# Editing a nanobody against a bacterial DUF86 domain-containing protein

The binder covers a mostly helical surface of this DUF86 protein, where charged and hydrophobic side chains lie side by side and a loop near the C-terminus forms one edge.

Target: MPDKDVILSKISRIQRCLRRIKEITNLNPENLDDLLIQDAFILNLQRAVQASIDIAVHIVASEALGLPTSLKDNFRLLFENNIIDENTFKKMQKMAGFRNIAVHDYQSLNIGILKSILTKNLKDLEDFYTIIVHKYDLTSNNI

Starting nanobody: QVQLQESGGGLVQPGGSLRLSCAASGTLDSIDFVGWYRQAPGKERELVASISLLDATAYAESVEGRFTISRDNVKNTLYLQMNSLKPEDTAMYYCRDVFKPSWGQGTQVTVSS

Here is the predicted structure of the unmutated complex.
């Protein structure tokens, strides 16, 4: 059984990063033409994706779901063990790919990809943690 | 420090509908993850619907397809539309920031013939 406090802490980080993105960009892709806003967006997005990876790593390890060959492989193990659905797995694997590029090959990022993520894919991070909250009954607490 | 106040409960016949409201004392948009819970007599509280900052929604299996959570940031109000109500939906209903476990007074929903 995974440590619920660890998962909740990582979800809180995802939430903070998404709120900062909303505040900085107003969810308007044209604001990413400002390089200061663009850099702040990438930083917060990368941090939110890393926190999502950390959740997956924690669950895979605590439930002994297998030995991942890479960080994004943890989402495959979640899907194969019926913790997340196929659609969520594919979306999170793409986000892990983005985080890898943002960390290792920053200059290959282009504004079209960033604008697409801002307008279409931020909700994928919320879909992921919402599934985890319900799957592990994280907030069904009594007074 | 946003406080949430539930309203809109009542007595309804099976198959009927109700809309619950949750008025925020501050800015509802400042809450990242908000939900409706219910507690039937002798049962534990359960999360029945939730909505996130970017409008990801989720539902308990027992209410999926019948209940709809929404929010209106202009009116600063969270809603739970409950359709096709069953006697099993009879409970005290609470709205709450999912990550802050303070509870309001709730609003009673009673489904009986």
């Amino acid at each position: 059984m995974p440590d619920k406090d660890v998962i909740l802490s990582k979800i809180s980080r995802i939430q903070r990063c998404l709120r900062r993105i909303k505040e900085i960009t107003n969810l308007n892709p044209e604001n990413l033409d400002d390089l200061l806003i663009q850099d702040a967006f990438i930083l917060n997005l990368q941090r939110a994706v890393q926190a999502s990876i950390d959740i997956a790593v924690h669950i895979v390890a605590s439930e002994a779901l297998g030995l991942p060959t890479s960080l994004k492989d943890n989402f495959r193990l979640l899907f194969e063990n019926n913790i997340i659905d196929e659609n969520t797995f594919k979306k999170m694997q793409k986000m892990a790919g983005f985080r890898n590029i943002a960390v290792h090959d920053y200059q290959s990022l282009n504004i079209g990809i960033l604008k697409s993520i801002l307008t279409k894919n931020l909700k994928d991070l919320e879909d992921f943690y919402t599934i985890i909250v319900h799957k592990y009954d994280l907030t069904s607490n009594n007074i | 420090q946003v406080q949430l106040q539930e309203s809109g409960g009542g007595l309804v016949q099976p198959g009927g509908s109700l809309r619950l409201s949750c008025a925020a004392s501050g800015t509802l948009d400042s809450i990242d993850f908000v939900g409706w819970y219910r507690q039937a007599p002798g049962k534990e509280r359960e999360l029945v619907a939730s909505i996130s900052l970017l409008d990801a929604t989720a539902y308990a299996e027992s209410v999926e397809g019948r209940f709809t959570i929404s929010r209106d940031n202009v009116k600063n109000t969270l809603y739970l539309q409950m359709n096709s109500l069953k006697p099993e939906d009879t409970a005290m209903y609470y709205c709450r920031d999912v990550f802050k476990p303070s509870w309001g007074q709730g609003t009673q929903v009673t489904v009986s013939s």

Numbering runs sequentially along each chain, not by an antibody scheme. Every structure here is computed, as is every verdict on whether an edit helps, harms or preserves binding.

The nanobody's CDR1 meets target Arg19 and Lys22, CDR2 lies around target Glu126, and CDR3 reaches target Leu8 and Thr139. Each candidate is compared with the current lead, initially the starting nanobody.

## L54K

With L54K in CDR2, predicted affinity falls sharply. Binder Leu54 packs against target Leu18, Leu122 and Glu126, and its backbone hydrogen-bonds to Glu126. The lysine candidate cannot be placed reliably, perhaps because a charge suits those leucines poorly.

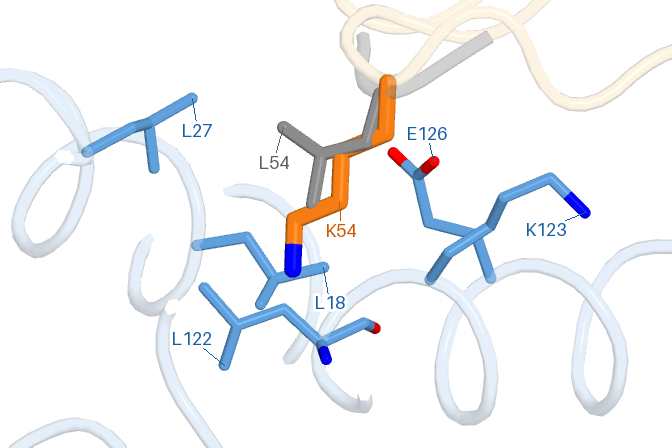
L54K overlaid on the lead's pose near target Leu18, Leu122 and Glu126, with the old side chain gray, the new orange and target residues blue. These views use one predicted model apiece and draw its polar contacts as dashes; the description keeps to bonds found in a majority of the models.

## K100R

K100R, in CDR3, makes the nanobody much less likely to bind, by the model. Binder Lys100 has no stable target contact, and arginine keeps its charge, yet the predicted pose becomes uncertain. The contacts offer no explanation.

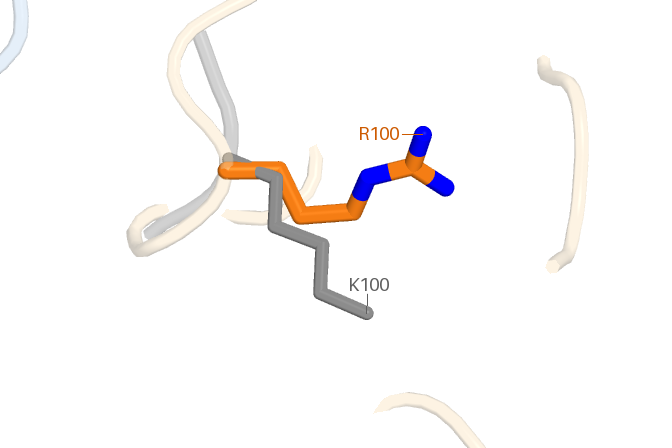
K100R, with no target residue close enough to draw.

## F99Y

The CDR3 edit F99Y underperforms in silico. Binder Phe99 rests on target Leu8 and Ile11, whereas tyrosine yields no dependable complex. Its added hydroxyl may be costly to bury against hydrocarbon.

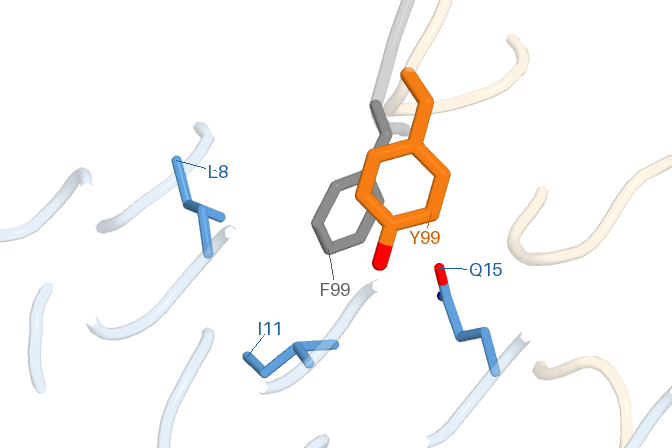
F99Y overlaid on the lead's pose near target Leu8, Ile11 and Gln15.

## L54V

L54V comes out behind in the prediction, and its binding position is unclear. Valine keeps this CDR2 site hydrophobic, but may be too short to reach target Leu18 and Leu122 as leucine does.

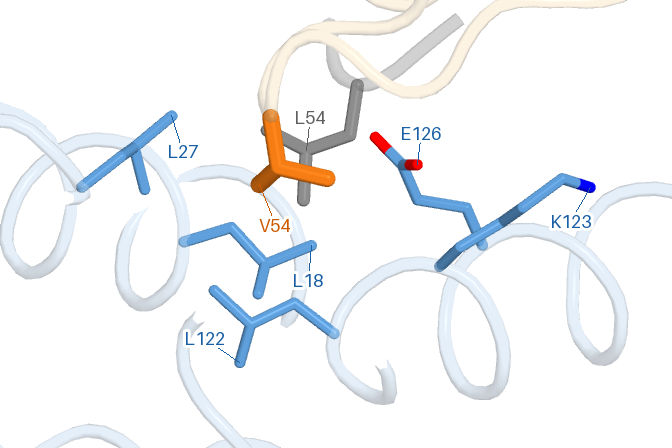
L54V near target Leu18, Leu122 and Glu126.

## S30W

The S30W candidate is predicted to bind far more weakly. In CDR1, binder Ser30 makes a backbone hydrogen bond to target Arg19. Tryptophan could in principle keep that bond, but no trustworthy pose emerges, so its bulk may disturb the loop.

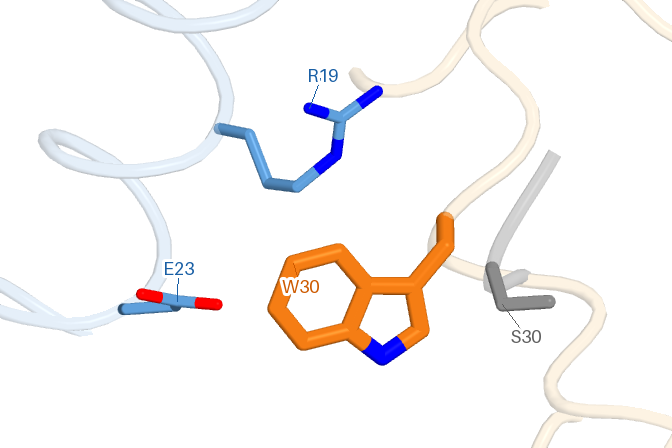
S30W near target Arg19 and Glu23.

## A58R

A58R lowers predicted affinity. Binder Ala58, in CDR2, sits against target Thr130 and His134. With arginine the model settles on no clear arrangement, possibly because a flexible, charged chain packs poorly there.

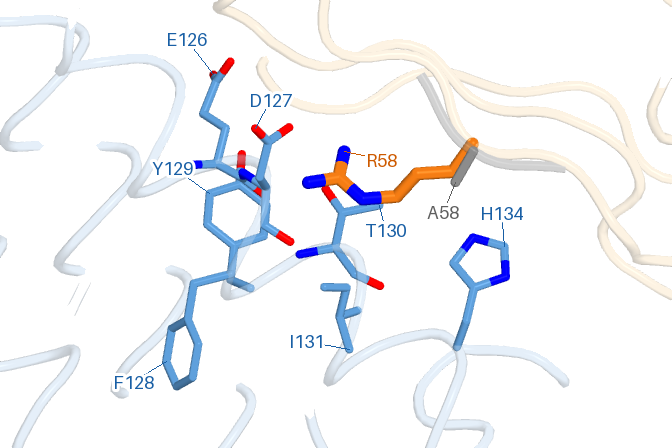
A58R overlaid on the lead's pose near target Asp127, Thr130, Ile131 and His134.

## P101F

With P101F, binding is less likely, by the model. Binder Pro101 only grazes target Ile143, and phenylalanine leaves the pose in doubt. Proline restricts the backbone, so its value may lie in shaping CDR3.

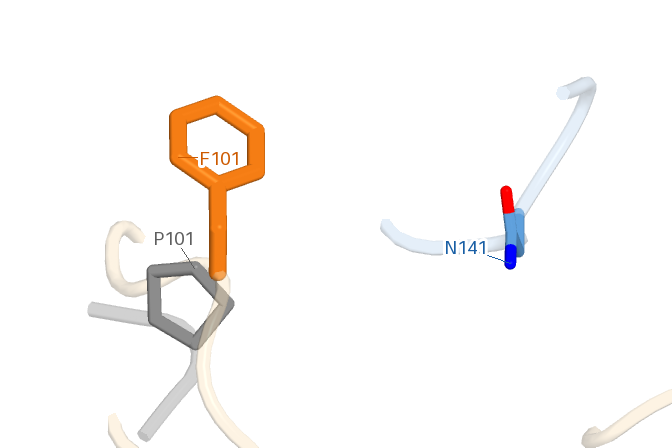
P101F near target Asn141.

## F99L

F99L leaves predicted affinity about level. Like phenylalanine, leucine at this CDR3 position packs on target Leu8 and Ile11, and it also touches Ser12. A hydrophobic side chain seems sufficient, with or without a ring. The starting nanobody remains the lead.

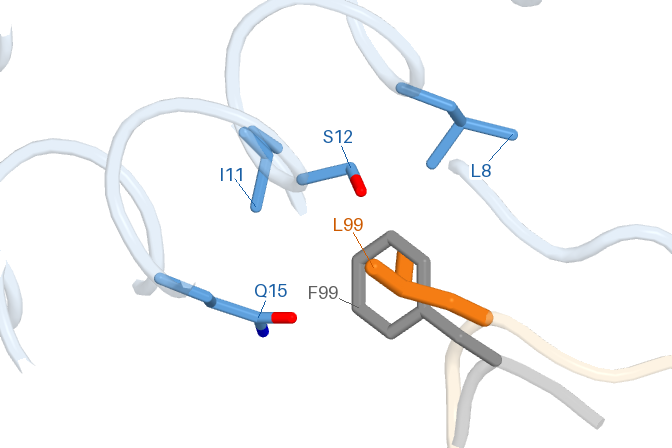
F99L near target Leu8, Ile11 and Ser12.

## F33L

F33L, in CDR1, outperforms the current lead in silico. Leucine keeps phenylalanine's contacts with target Tyr129, Thr130 and Val133. In the binder's framework, Tyr37 gains packing against target Ser140, and Leu47 a backbone hydrogen bond to it. The smaller side chain may let the nanobody settle more comfortably, and the edit is carried forward.

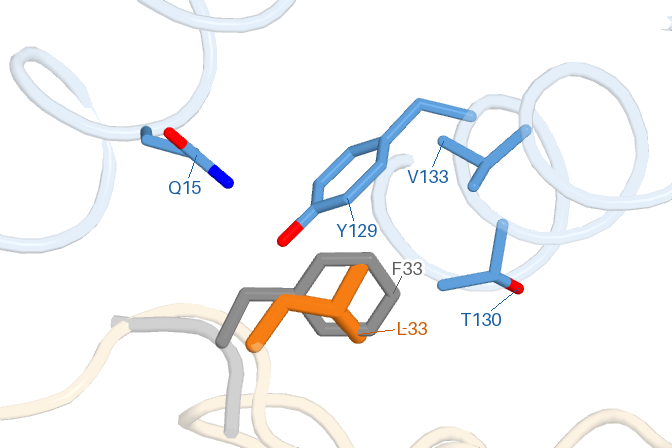
F33L near target Tyr129, Thr130 and Val133.

## A58T

For A58T, predicted affinity falls steeply. No convincing pose replaces the one in which binder Ala58 meets target Thr130 and His134. Threonine branches right next to the backbone, which may crowd this part of CDR2.

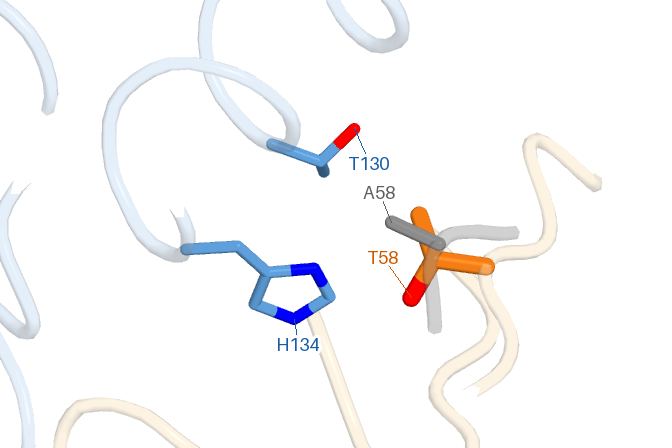
A58T near target Thr130 and His134.

## S52Y

S52Y comes out far behind in the prediction. Binder Ser52, in CDR2, packs on target Glu126 and hydrogen-bonds to it. Tyrosine carries its hydroxyl much farther out, on a ring that probably lacks room, and the complex is no longer well defined.

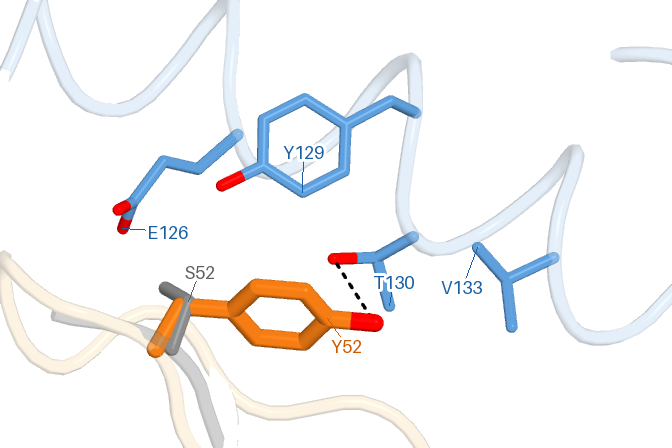
S52Y near target Glu126, Tyr129 and Thr130.

## A58Y

The A58Y candidate is predicted to bind much more tightly. Tyrosine keeps alanine's contacts with target Thr130 and His134 and extends to Ile131. Since arginine and threonine fare poorly here, a flat ring lying along the helix probably matters more than size alone.

Elsewhere, binder Phe99 picks up target Val133 as binder Leu33 lets go of it, and binder Tyr37 loses its hydrogen bond to target Thr139 and its packing on Ser140. The current lead becomes F33L+A58Y.

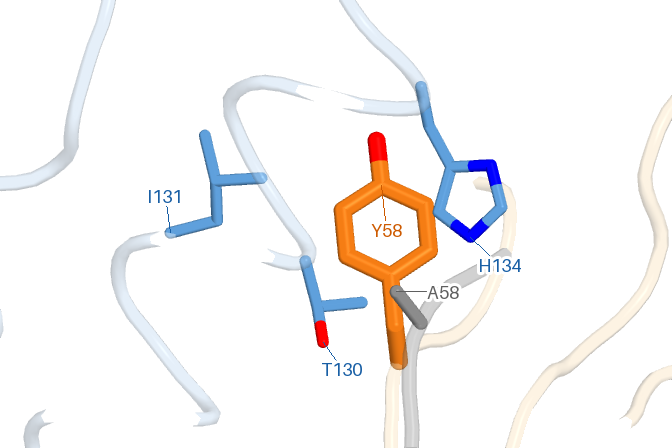
A58Y near target Thr130, Ile131 and His134.

## L33M

L33M underperforms in silico. Binder Leu33 now only brushes target Tyr129, Thr130, Val133 and His134, whereas methionine packs on Thr130.

The binder's CDR2 contacts also shift. Leu53 gains target Lys22, and the Asp55 and Ala56 backbones bond to target Glu126. However, binder Ser50 and Ser52 lose their hydrogen bonds to target His134 and Glu126, respectively, and binder Tyr58 leaves target Thr130. Closer contact at position 33 may come at its neighbors' expense.

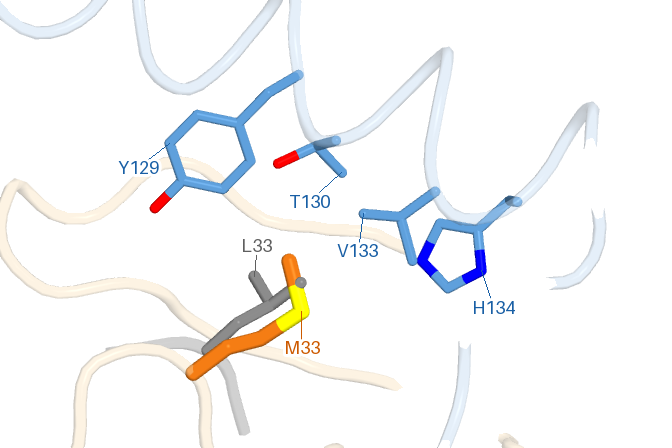
L33M near target Tyr129, Thr130, Val133 and His134.

## D29E

With D29E in CDR1, predicted affinity rises. Glutamate preserves aspartate's salt bridge to target Lys22 and backbone hydrogen bond to Arg19, while binder Pro101 gains packing on target Asn142. The longer side chain may ease the salt bridge's geometry, though the contacts do not establish this. D29E joins the current lead.

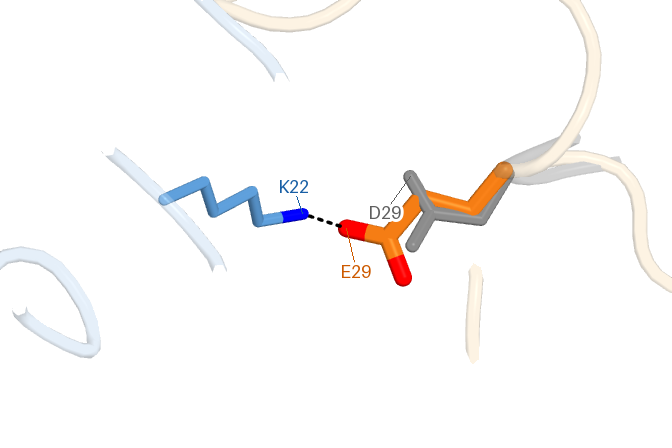
D29E beside target Lys22.

## S102L

S102L makes binding far less likely, by the model. Neither serine nor leucine at this CDR3 position touches the target consistently. Yet binder Val98 loses its packing on target His134 and its backbone hydrogen bond to Thr139, and binder Phe99 also leaves target Thr139. The edit probably acts indirectly, by reshaping the loop.

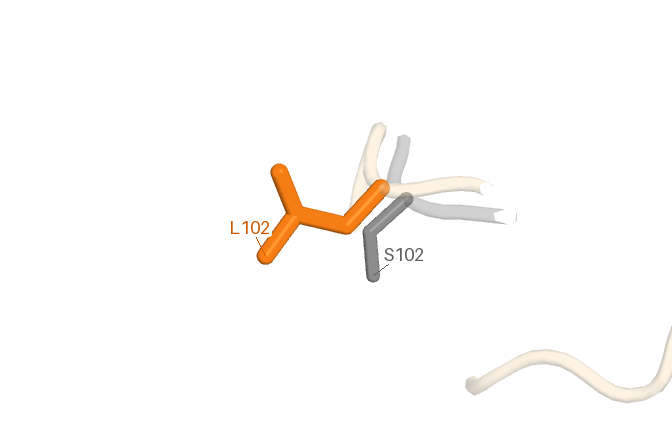
S102L, with no target residue close enough to draw.

## F99Q

The F99Q candidate is predicted to bind more weakly. Glutamine trades phenylalanine's packing on target Leu8, Val133 and Thr139 for a hydrogen bond to target Gln15. Binder Tyr37 and Val98 gain contacts with target Thr139, but binder Val98 loses target His134 and binder Pro101 loses target Asn142. The new polar bond apparently cannot repay the lost hydrophobic packing.

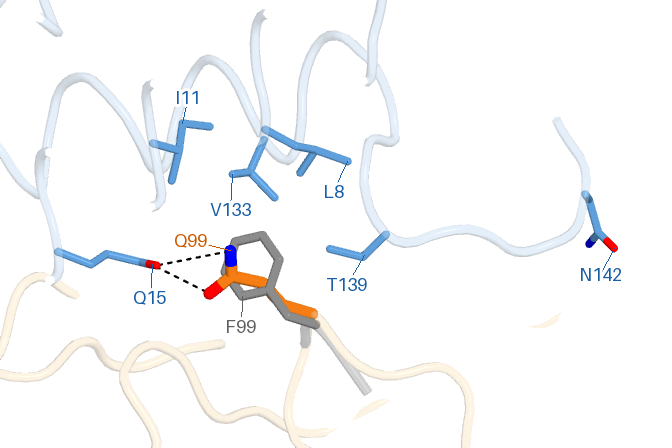
F99Q near target Leu8, Gln15, Val133 and Thr139.

## The resulting design

The best design overall is D29E+F33L+A58Y. It comes out far ahead of the starting nanobody in the prediction, with a confidently modelled interface.

Final sequence: QVQLQESGGGLVQPGGSLRLSCAASGTLESIDLVGWYRQAPGKERELVASISLLDATYYAESVEGRFTISRDNVKNTLYLQMNSLKPEDTAMYYCRDVFKPSWGQGTQVTVSS

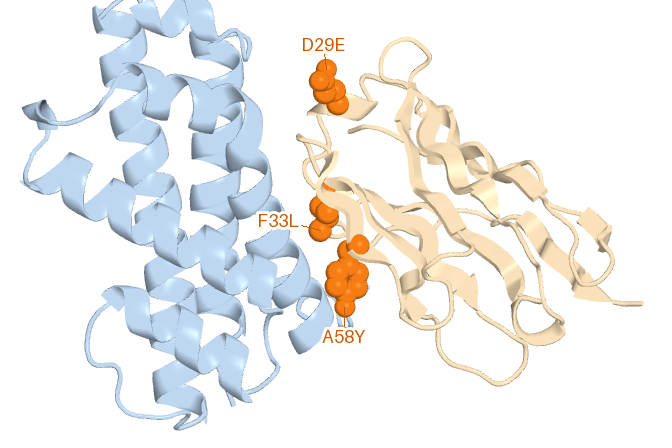
The final complex, with the target pale blue, the binder pale orange and the edited side chains as orange spheres.

## What this target wants from a binder

In CDR1, the predictions favor acidic side chains facing the target's basic patch: binder Glu29 pairs with target Lys22, and binder Asp32 with target Arg19. Small Ser30 is preferred to tryptophan. At binder position 33, leucine beats phenylalanine and methionine despite ending up with little direct contact.

In CDR2, the modelled interface centers on target Glu126, which is hydrogen-bonded by binder Ser52 and the backbones of Leu53 and Leu54, while binder Ser50 bonds to target His134. The predictions favor a small polar residue at binder position 52, leucine's hydrophobic reach at 54, and tyrosine at 58 to cover target Thr130, Ile131 and His134. They disfavor tyrosine at 52, lysine or valine at 54, and arginine or threonine at 58.

In CDR3, they favor a nonpolar side chain at binder position 99, facing target Leu8, over tyrosine or glutamine. They also favor keeping binder Lys100, Pro101 and Ser102, where edits lower predicted affinity even though these residues touch the target little or not at all.